How does a small helical protein hold on to a surface rich in methionine, leucine and phenylalanine, with charged residues scattered around it? Burying such side chains is generally favorable, but only if the shapes fit and polar groups still find partners. The target here is the GST C-terminal domain of valine-tRNA ligase from Takifugu rubripes, and the binder is a 63-residue minibinder.

Target sequence: NAKQQSQVWQWLSFADNELTPVSCAVVFPLMGMTGLDKKIQQNSRVELMRVLKVLDQALEPRTFLVGESITLADMAVAMAVLLPFKYVLEPSDRNVLMNVTRWFTTCINQPEFLKVLGKISLCEKMVPV

Starting binder: MSKEEIEEIIGKMLKYLFARIFYKQYGKHYSSKPSFEEVIKEFEKAENLDELFEVLKEFKKKQ

Structure prediction before any mutation:
Amino acid sequence: NAKQQSQVWQWLSFADNELTPVSCAVVFPLMGMTGLDKKIQQNSRVELMRVLKVLDQALEPRTFLVGESITLADMAVAMAVLLPFKYVLEPSDRNVLMNVTRWFTTCINQPEFLKVLGKISLCEKMVPV
Amino acid sequence: MSKEEIEEIIGKMLKYLFARIFYKQYGKHYSSKPSFEEVIKEFEKAENLDELFEVLKEFKKKQ
């Protein structure tokens, strides 16, 4: 319906404009894709955690972001946090992001995600590049 | 939305993410910068996440 479509659009905007930029800012230097600056890296981690906590609060009462099933919102936001979960978010980080971790794990274990992504191992230790 | 549509969308979103990574990494080399369409084509043959990372790593070596 129109309300759910509006919510999906809002989450797509969040993924593109709020989440992907901070995710990439933290992950790219660790993978050797851009230069590593410790102050910029530390600031980017703070922003990543802030944005993830907003997402975590939104997911508290929900299995999926919009309605009762996977939508484009879940797909877009899951892709935006994929690299952080794989390379940045250690168990201690995930312990303060329990709702987003539960939600992400639910998404990546769906048959459609598994077929495209394969099995995803979550970060145990962030390795500096 | 069908299973096949979901799989296709996830695959496109993943390849789009990697194309964005490549394009930002590439920098501003006006005379040699490929179009974004050419960048997406570089990743379209990858079948999984590990292969997408290998394409990125090969490009970095060519710089």
């Amino acid at each position: 319906n129109a309300k759910q479509q509006s919510q999906v659009w809002q989450w797509l905007s969040f993924a593109d404009n709020e989440l992907t930029p901070v995710s990439c800012a933290v992950v790219f230097p660790l993978m050797g894709m851009t230069g590593l600056d410790k102050k910029i890296q530390q600031n980017s981690r703070v922003e990543l955690m802030r944005v993830l906590k907003v997402l975590d609060q939104a997911l508290e009462p929900r299995t999926f972001l919009v309605g009762e099933s996977i939508t484009l919102a879940d797909m877009a936001v899951a892709m935006a946090v994929l690299l952080p979960f794989k390379y940045v978010l250690e168990p201690s980080d995930r312990n303060v992001l329990m709702n987003v971790t539960r939600w992400f794990t639910t998404c990546i274990n769906q048959p459609e995600f598994l077929k495209v992504l394969g099995k995803i191992s979550l970060c145990e230790k962030m390795v500096p590049v | 939305m069908s299973k096949e549509e979901i799989e296709e969308i996830i695959g496109k979103m993943l390849k789009y993410l990697f194309a964005r990574i490549f394009y930002k990494q590439y920098g501003k080399h006006y005379s040699s910068k490929p179009s974004f369409e050419e960048v997406i084509k570089e990743f379209e043959k990858a079948e999984n996440l590990d292969e997408l990372f290998e394409v990125l790593k090969e490009f970095k070596k060519k710089q």

All structures and binding effects here are computed, not measured. Each candidate carries mutations in the binder and is compared with the template, the best design so far.

## Candidate 1: position 3

Problem: Which binds more strongly, the K3V variant or the template?

Solution: The template is predicted to, so it stays. Lys3, in the binder's first helix, rests against the target's Glu112, and valine does too. Losing a positive charge near that acid may matter, but the contacts leave the cause open.

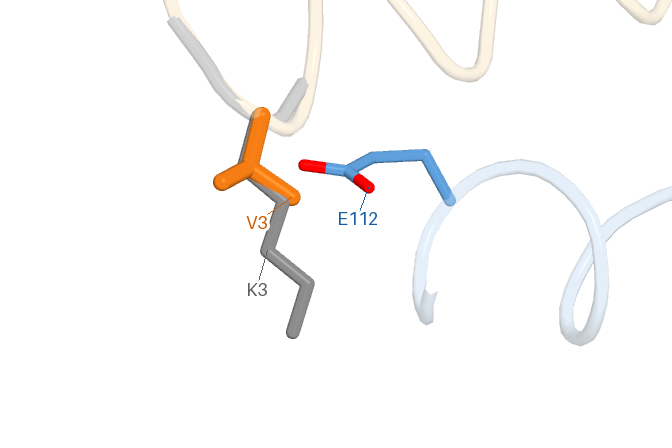
K3V beside the target's Glu112, with the old side chain in gray, the new one in orange and target residues in blue. Here and below, any dashes link polar atoms that lie close in one sampled model; a bond that most other predictions lack is treated as absent in the text.

## Candidate 2: positions 10 and 25

Problem: Would I10V and Q25G disrupt binding?

Solution: No, predicted binding looks undisturbed, and the template is kept. Val10 retains isoleucine's contacts with the target's Met75, Met79, Phe113 and Val116, losing only Glu112. Gly25 gives up glutamine's hydrogen bond to the target's Met33 backbone, which suggests that bond is dispensable here.

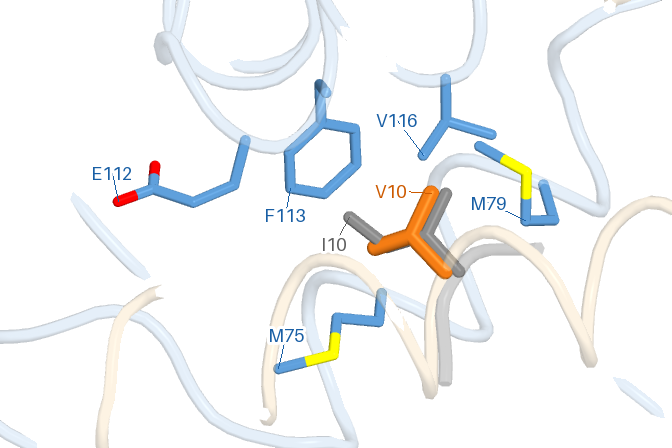
I10V with the target's Met75, Met79, Glu112, Phe113 and Val116.

## Candidate 3: positions 7, 13 and 17

Problem: Do E7D, M13D and L17Q make the binder bind better?

Solution: No, predicted binding is far worse, and no reliable bound structure emerges. In the template, Glu7 forms a salt bridge with the target's Lys115, Met13 lies against its Met75, Ala76 and Met79, and Leu17 meets its Leu83. Polar groups probably suit that oily surface poorly, though no single mutation can be blamed.

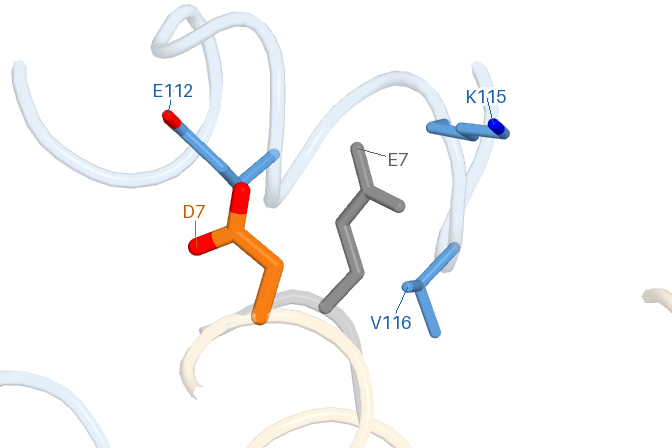
E7D laid onto the template's pose, near the target's Glu112, Lys115 and Val116.

## Candidate 4: positions 21 and 49

Problem: Is the binder improved by I21M and L49F?

Solution: It appears so in the prediction, and both enter the template. The binder shifts on the target. Leu49, in its third helix, touched only the target's Lys86; phenylalanine also reaches Leu82, Leu83, Tyr87, Leu117 and Ile120, and its backbone hydrogen-bonds to that of Leu117. Position 21 trades the target's Phe28 and Leu83 for Thr20, Met79 and Ala80. A broad ring and a flexible methionine plausibly fill the surface better, but their shares cannot be separated.

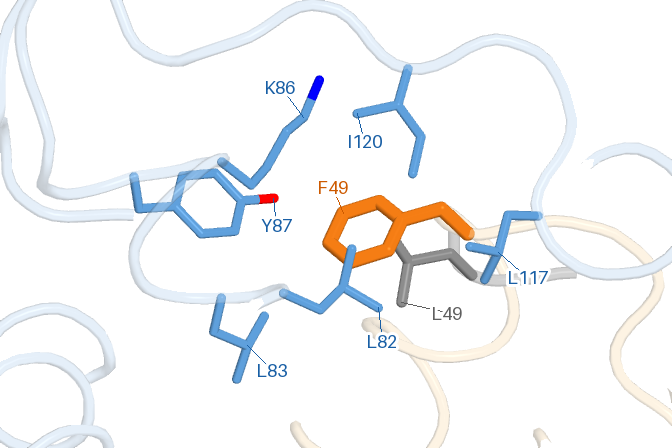
L49F among the target's Leu82, Leu83, Lys86, Tyr87, Leu117 and Ile120.

## Candidate 5: position 17

Problem: How does L17Q rank against the template?

Solution: The template has the stronger predicted binding. Its Leu17 now sits on the target's Met75, Ala76 and Met79. Glutamine exchanges these for a hydrogen bond to the target's Thr20, and the binder moves. That bond apparently cannot repay the lost hydrophobic packing.

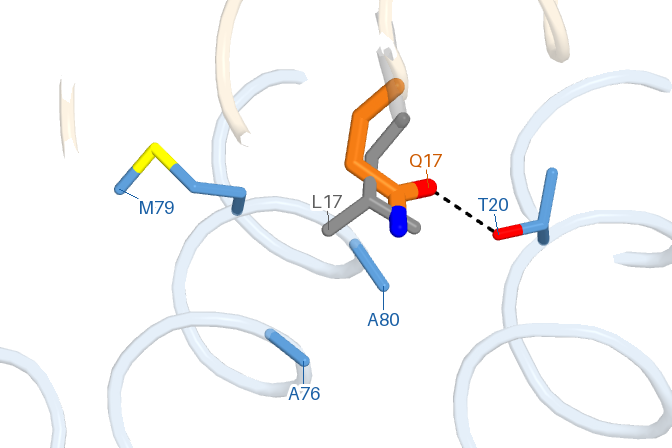
L17Q with the target's Thr20, Ala76, Met79 and Ala80, the old binder laid onto the new pose.

## Candidate 6: position 56

Problem: Would L56K disrupt binding?

Solution: Yes, it is predicted to, severely. Leu56, in the binder's third helix, nestles against the target's Met31 and Leu83. Lysine instead hydrogen-bonds to the Met31 backbone, and the pose changes. A charged side chain is probably a poor substitute for leucine's compact hydrophobic shape.

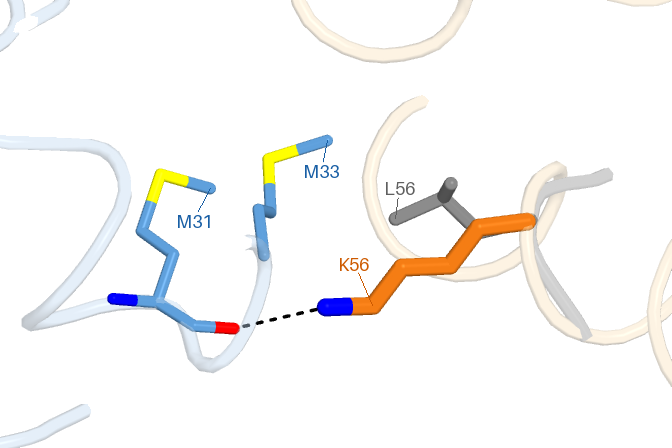
L56K near the target's Met31 and Met33, the old binder laid onto the new pose.

## Candidate 7: positions 8 and 47

Problem: Do E8Y and E47R strengthen binding?

Solution: No, predicted binding falls. Both glutamates graze the target's Lys115, while neither replacement keeps a steady contact, and the binder repositions. Removing two negative charges near that lysine could explain the loss, though the evidence is thin.

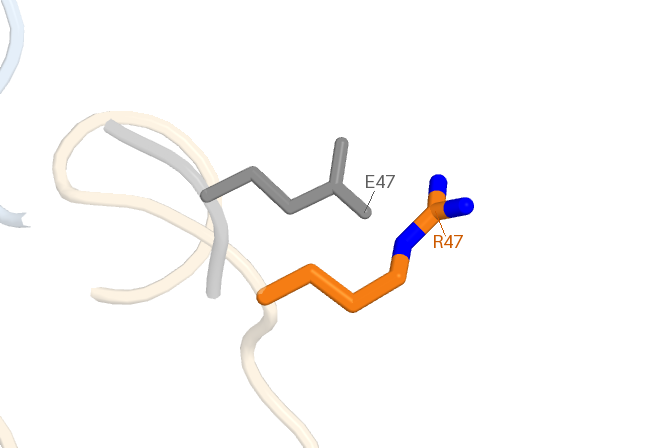
E47R, with no target residue close enough to be drawn.

## Candidate 8: positions 3, 22 and 32

Problem: Is the binder improved by K3V, F22L and S32K?

Solution: The prediction says so, and all three are carried forward. Leu22 touches the target's Phe28, as phenylalanine did, while positions 3 and 32 have no steady contact before or after. Elsewhere, the binder's Met21 gains the target's Ala76, and its Tyr26 hydrogen-bonds to the target's Met33 backbone. The benefit may be indirect. K3V scoring poorly alone came on an earlier template, so its role here is unknown.

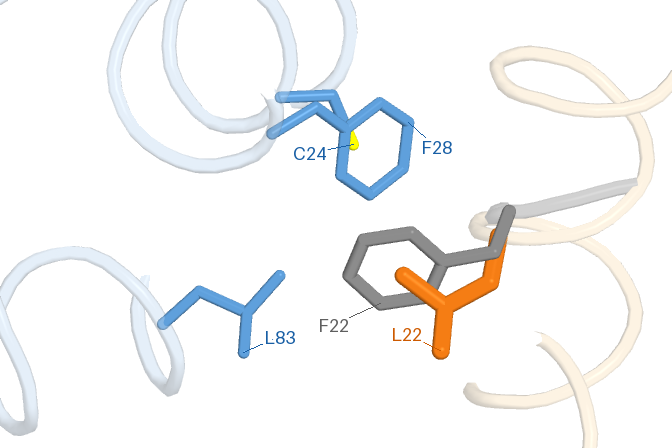
F22L with the target's Cys24, Phe28 and Leu83.

## Candidate 9: position 25

Problem: Which binds more strongly, the Q25W variant or the template?

Solution: The template, by a wide predicted margin. Gln25 now lies against the target's Thr20, Pro21, Cys24 and Phe28. Tryptophan loses the first two and adds Ala25, while the binder's neighboring Tyr26 comes off Phe28. Since glycine was tolerated in an earlier pair of mutations, excess bulk seems the likely trouble.

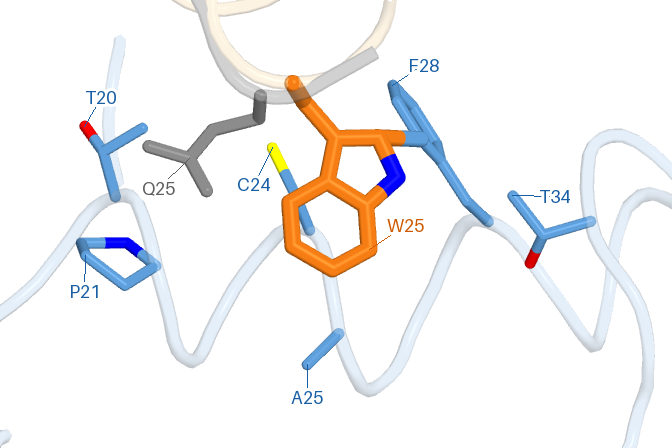
Q25W with the target's Thr20, Pro21, Cys24, Ala25, Phe28 and Thr34.

## Candidate 10: positions 7, 8 and 49

Problem: Would E7G, E8K and F49L disrupt binding?

Solution: Yes, predicted binding drops sharply. Gly7 only brushes the target's Glu112, which glutamate lay against. Lys8 loses the salt bridge that Glu8 makes with the target's Lys115. Leu49 keeps only the target's Lys86 from phenylalanine's broad patch. Any of these could contribute.

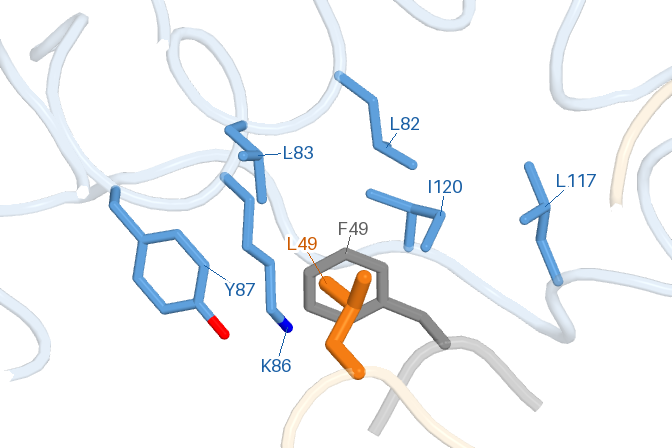
F49L with the target's Leu82, Leu83, Lys86, Tyr87, Leu117 and Ile120.

## Candidate 11: position 21

Problem: Does M21E make the binder bind better?

Solution: No, it is predicted to bind far worse. Met21 fits against the target's Thr20, Ala76, Met79 and Ala80. Glutamate keeps only Thr20 and brings a negative charge close to the target's Asp16. Lost packing and repulsion probably compound each other.

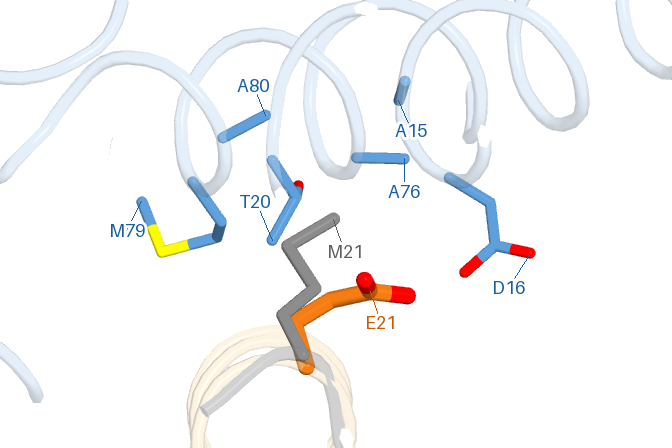
M21E near the target's Asp16, Thr20, Ala76, Met79 and Ala80.

## Candidate 12: position 7

Problem: Is the binder improved by E7G alone?

Solution: Computationally, it appears so, and this becomes the template. Glycine removes an acid that lay against the target's Glu112, perhaps easing repulsion. The binder's Leu22 also gains the target's Leu83, and its Phe49 gains Val116 and Leu117. This points to E8K, F49L or both as the trouble in candidate 10.

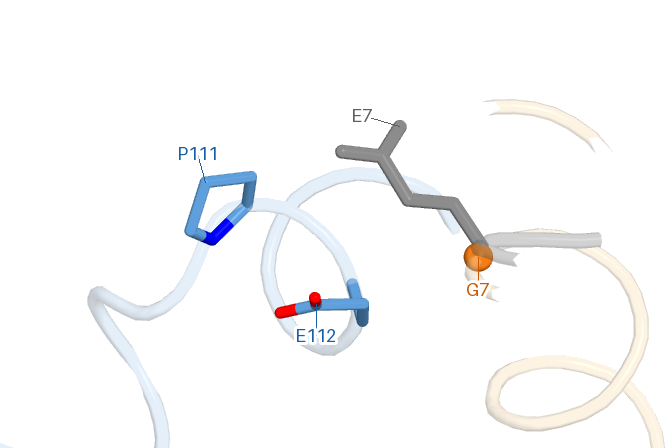
E7G beside the target's Pro111 and Glu112.

## Candidate 13: position 39

Problem: How does V39L rank against the template?

Solution: The template is predicted to bind far more strongly. Position 39, in the binder's second helix, has no steady target contact with either side chain, so direct contacts do not explain this. Leucine may disturb the binder's own packing: its Leu22 loses the target's Leu83, and its Tyr26 loses the hydrogen bond to Met33.

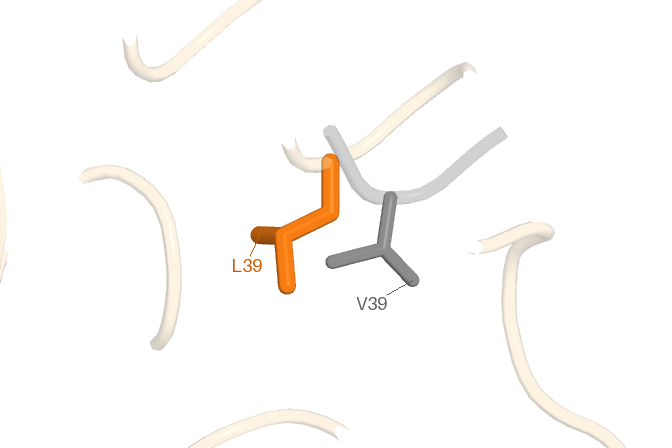
V39L, with no target residue near enough to be drawn.

## Candidate 14: positions 17 and 57

Problem: Would L17Q and K57E disrupt binding?

Solution: Yes, badly, according to the prediction. Gln17 hydrogen-bonds to the target's Thr20 and touches Met79 and Ala80, but loses leucine's hold on Met75 and Ala76. Lys57 hydrogen-bonds to the target's Met31 backbone and lies along Met33; glutamate does neither. The binder shifts, pulling its Leu14 off the target's Met75, Phe113 and Val116. Both mutations may contribute.

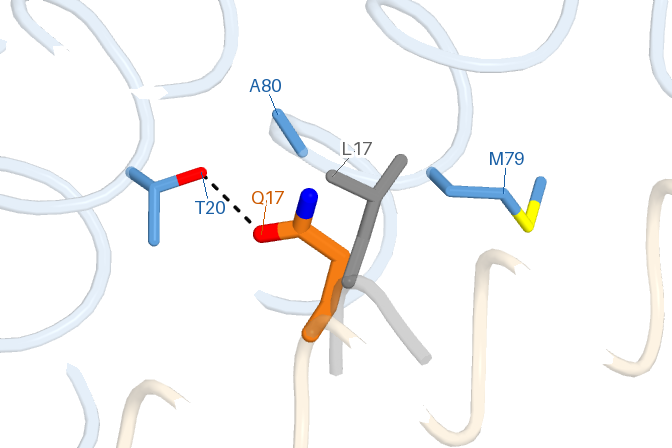
L17Q with the target's Thr20, Met79 and Ala80, the old binder laid onto the new pose.

## Candidate 15: position 56

Problem: Does L56F strengthen binding?

Solution: No, predicted binding weakens. Leu56 now packs against the target's Met33, which phenylalanine hardly reaches, and the binder's Asp50 loses its salt bridge to the target's Lys86. With lysine also disfavored, this position seems to need leucine's shape as well as its hydrophobicity.

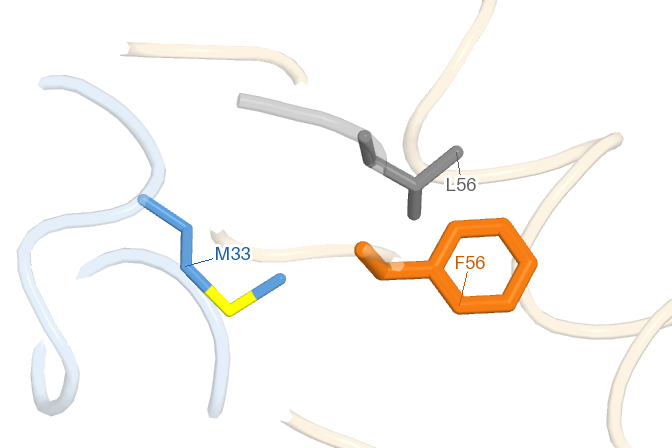
L56F beside the target's Met33.

## Candidate 16: positions 17 and 56

Problem: Is the binder improved by combining L17Q and L56F?

Solution: It appears not; predicted binding is much worse. Gln17 leaves the target's Met75, Ala76 and Met79 for Leu72, and Phe56 again only skims its Met33. The binder's Lys24 also loses a salt bridge to the target's Asp16. The two packing losses plausibly add up.

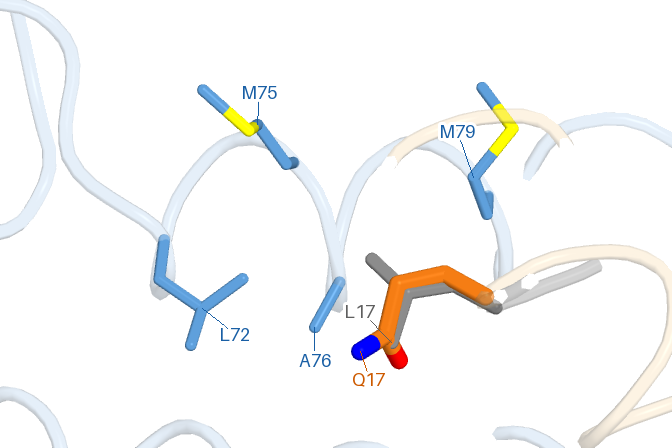
L17Q with the target's Leu72, Met75, Ala76 and Met79.

## Candidate 17: positions 11, 48 and 56

Problem: Which binds more strongly, the template or a variant with G11I, N48K and L56F?

Solution: The prediction strongly favors the template, and the variant has no dependable pose. Gly11 lightly touches the target's Glu112 and Val116, so isoleucine may crowd that spot. Asn48 has no steady target contact, and replacing Leu56 risks the packing on the target's Met33 again. The individual effects remain unresolved.

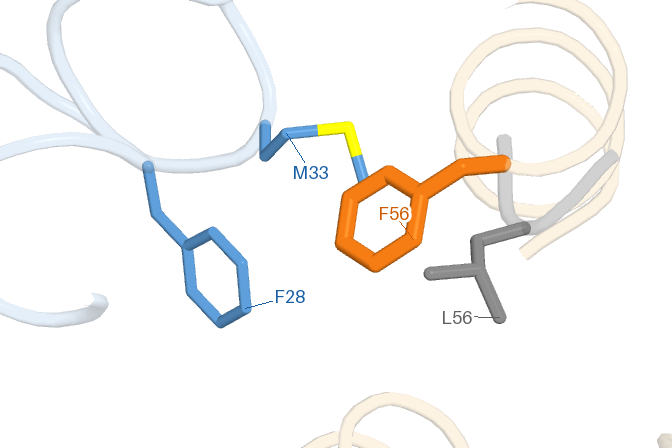
L56F laid onto the template's pose, near the target's Phe28 and Met33.

## What this target wants

The best design is candidate 12, carrying K3V, E7G, I21M, F22L, S32K and L49F. It is predicted to bind far better than the starting design, with a confidently modelled interface.

Final binder: MSVEEIGEIIGKMLKYLFARMLYKQYGKHYSKKPSFEEVIKEFEKAENFDELFEVLKEFKKKQ

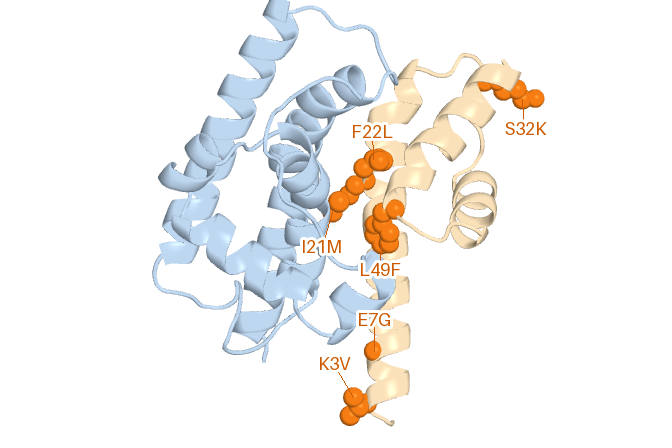
The final complex, with the target in pale blue, the binder in pale orange and side chains that differ from the start as orange spheres.

The predictions favor a well-fitted hydrophobic center. The binder's Leu14, Leu17, Phe18 and Met21 cover the target's surface around Met75, Ala76 and Met79, with an aromatic Phe49 alongside at Val116 and Leu117. Toward the target's Phe28, Met31 and Met33, the binder's Leu22, Tyr26, Phe53 and Leu56 continue the packing.

Around that center, the modelled interface pairs charges: binder Glu8 with target Lys115, Arg20 and Lys24 with Asp16, and Asp50 with Lys86. The binder's Tyr26 and Lys57 add hydrogen bonds to the target's backbone. These partnerships look worth keeping, although none is tested in isolation.

On the binder, the predictions favor glycine over glutamate at position 7, near the target's Glu112. They disfavor glutamine at 17, an acid at 21, tryptophan at 25, and lysine or phenylalanine at 56. They also favor leaving Val39 alone, even though it makes no steady contact with the target.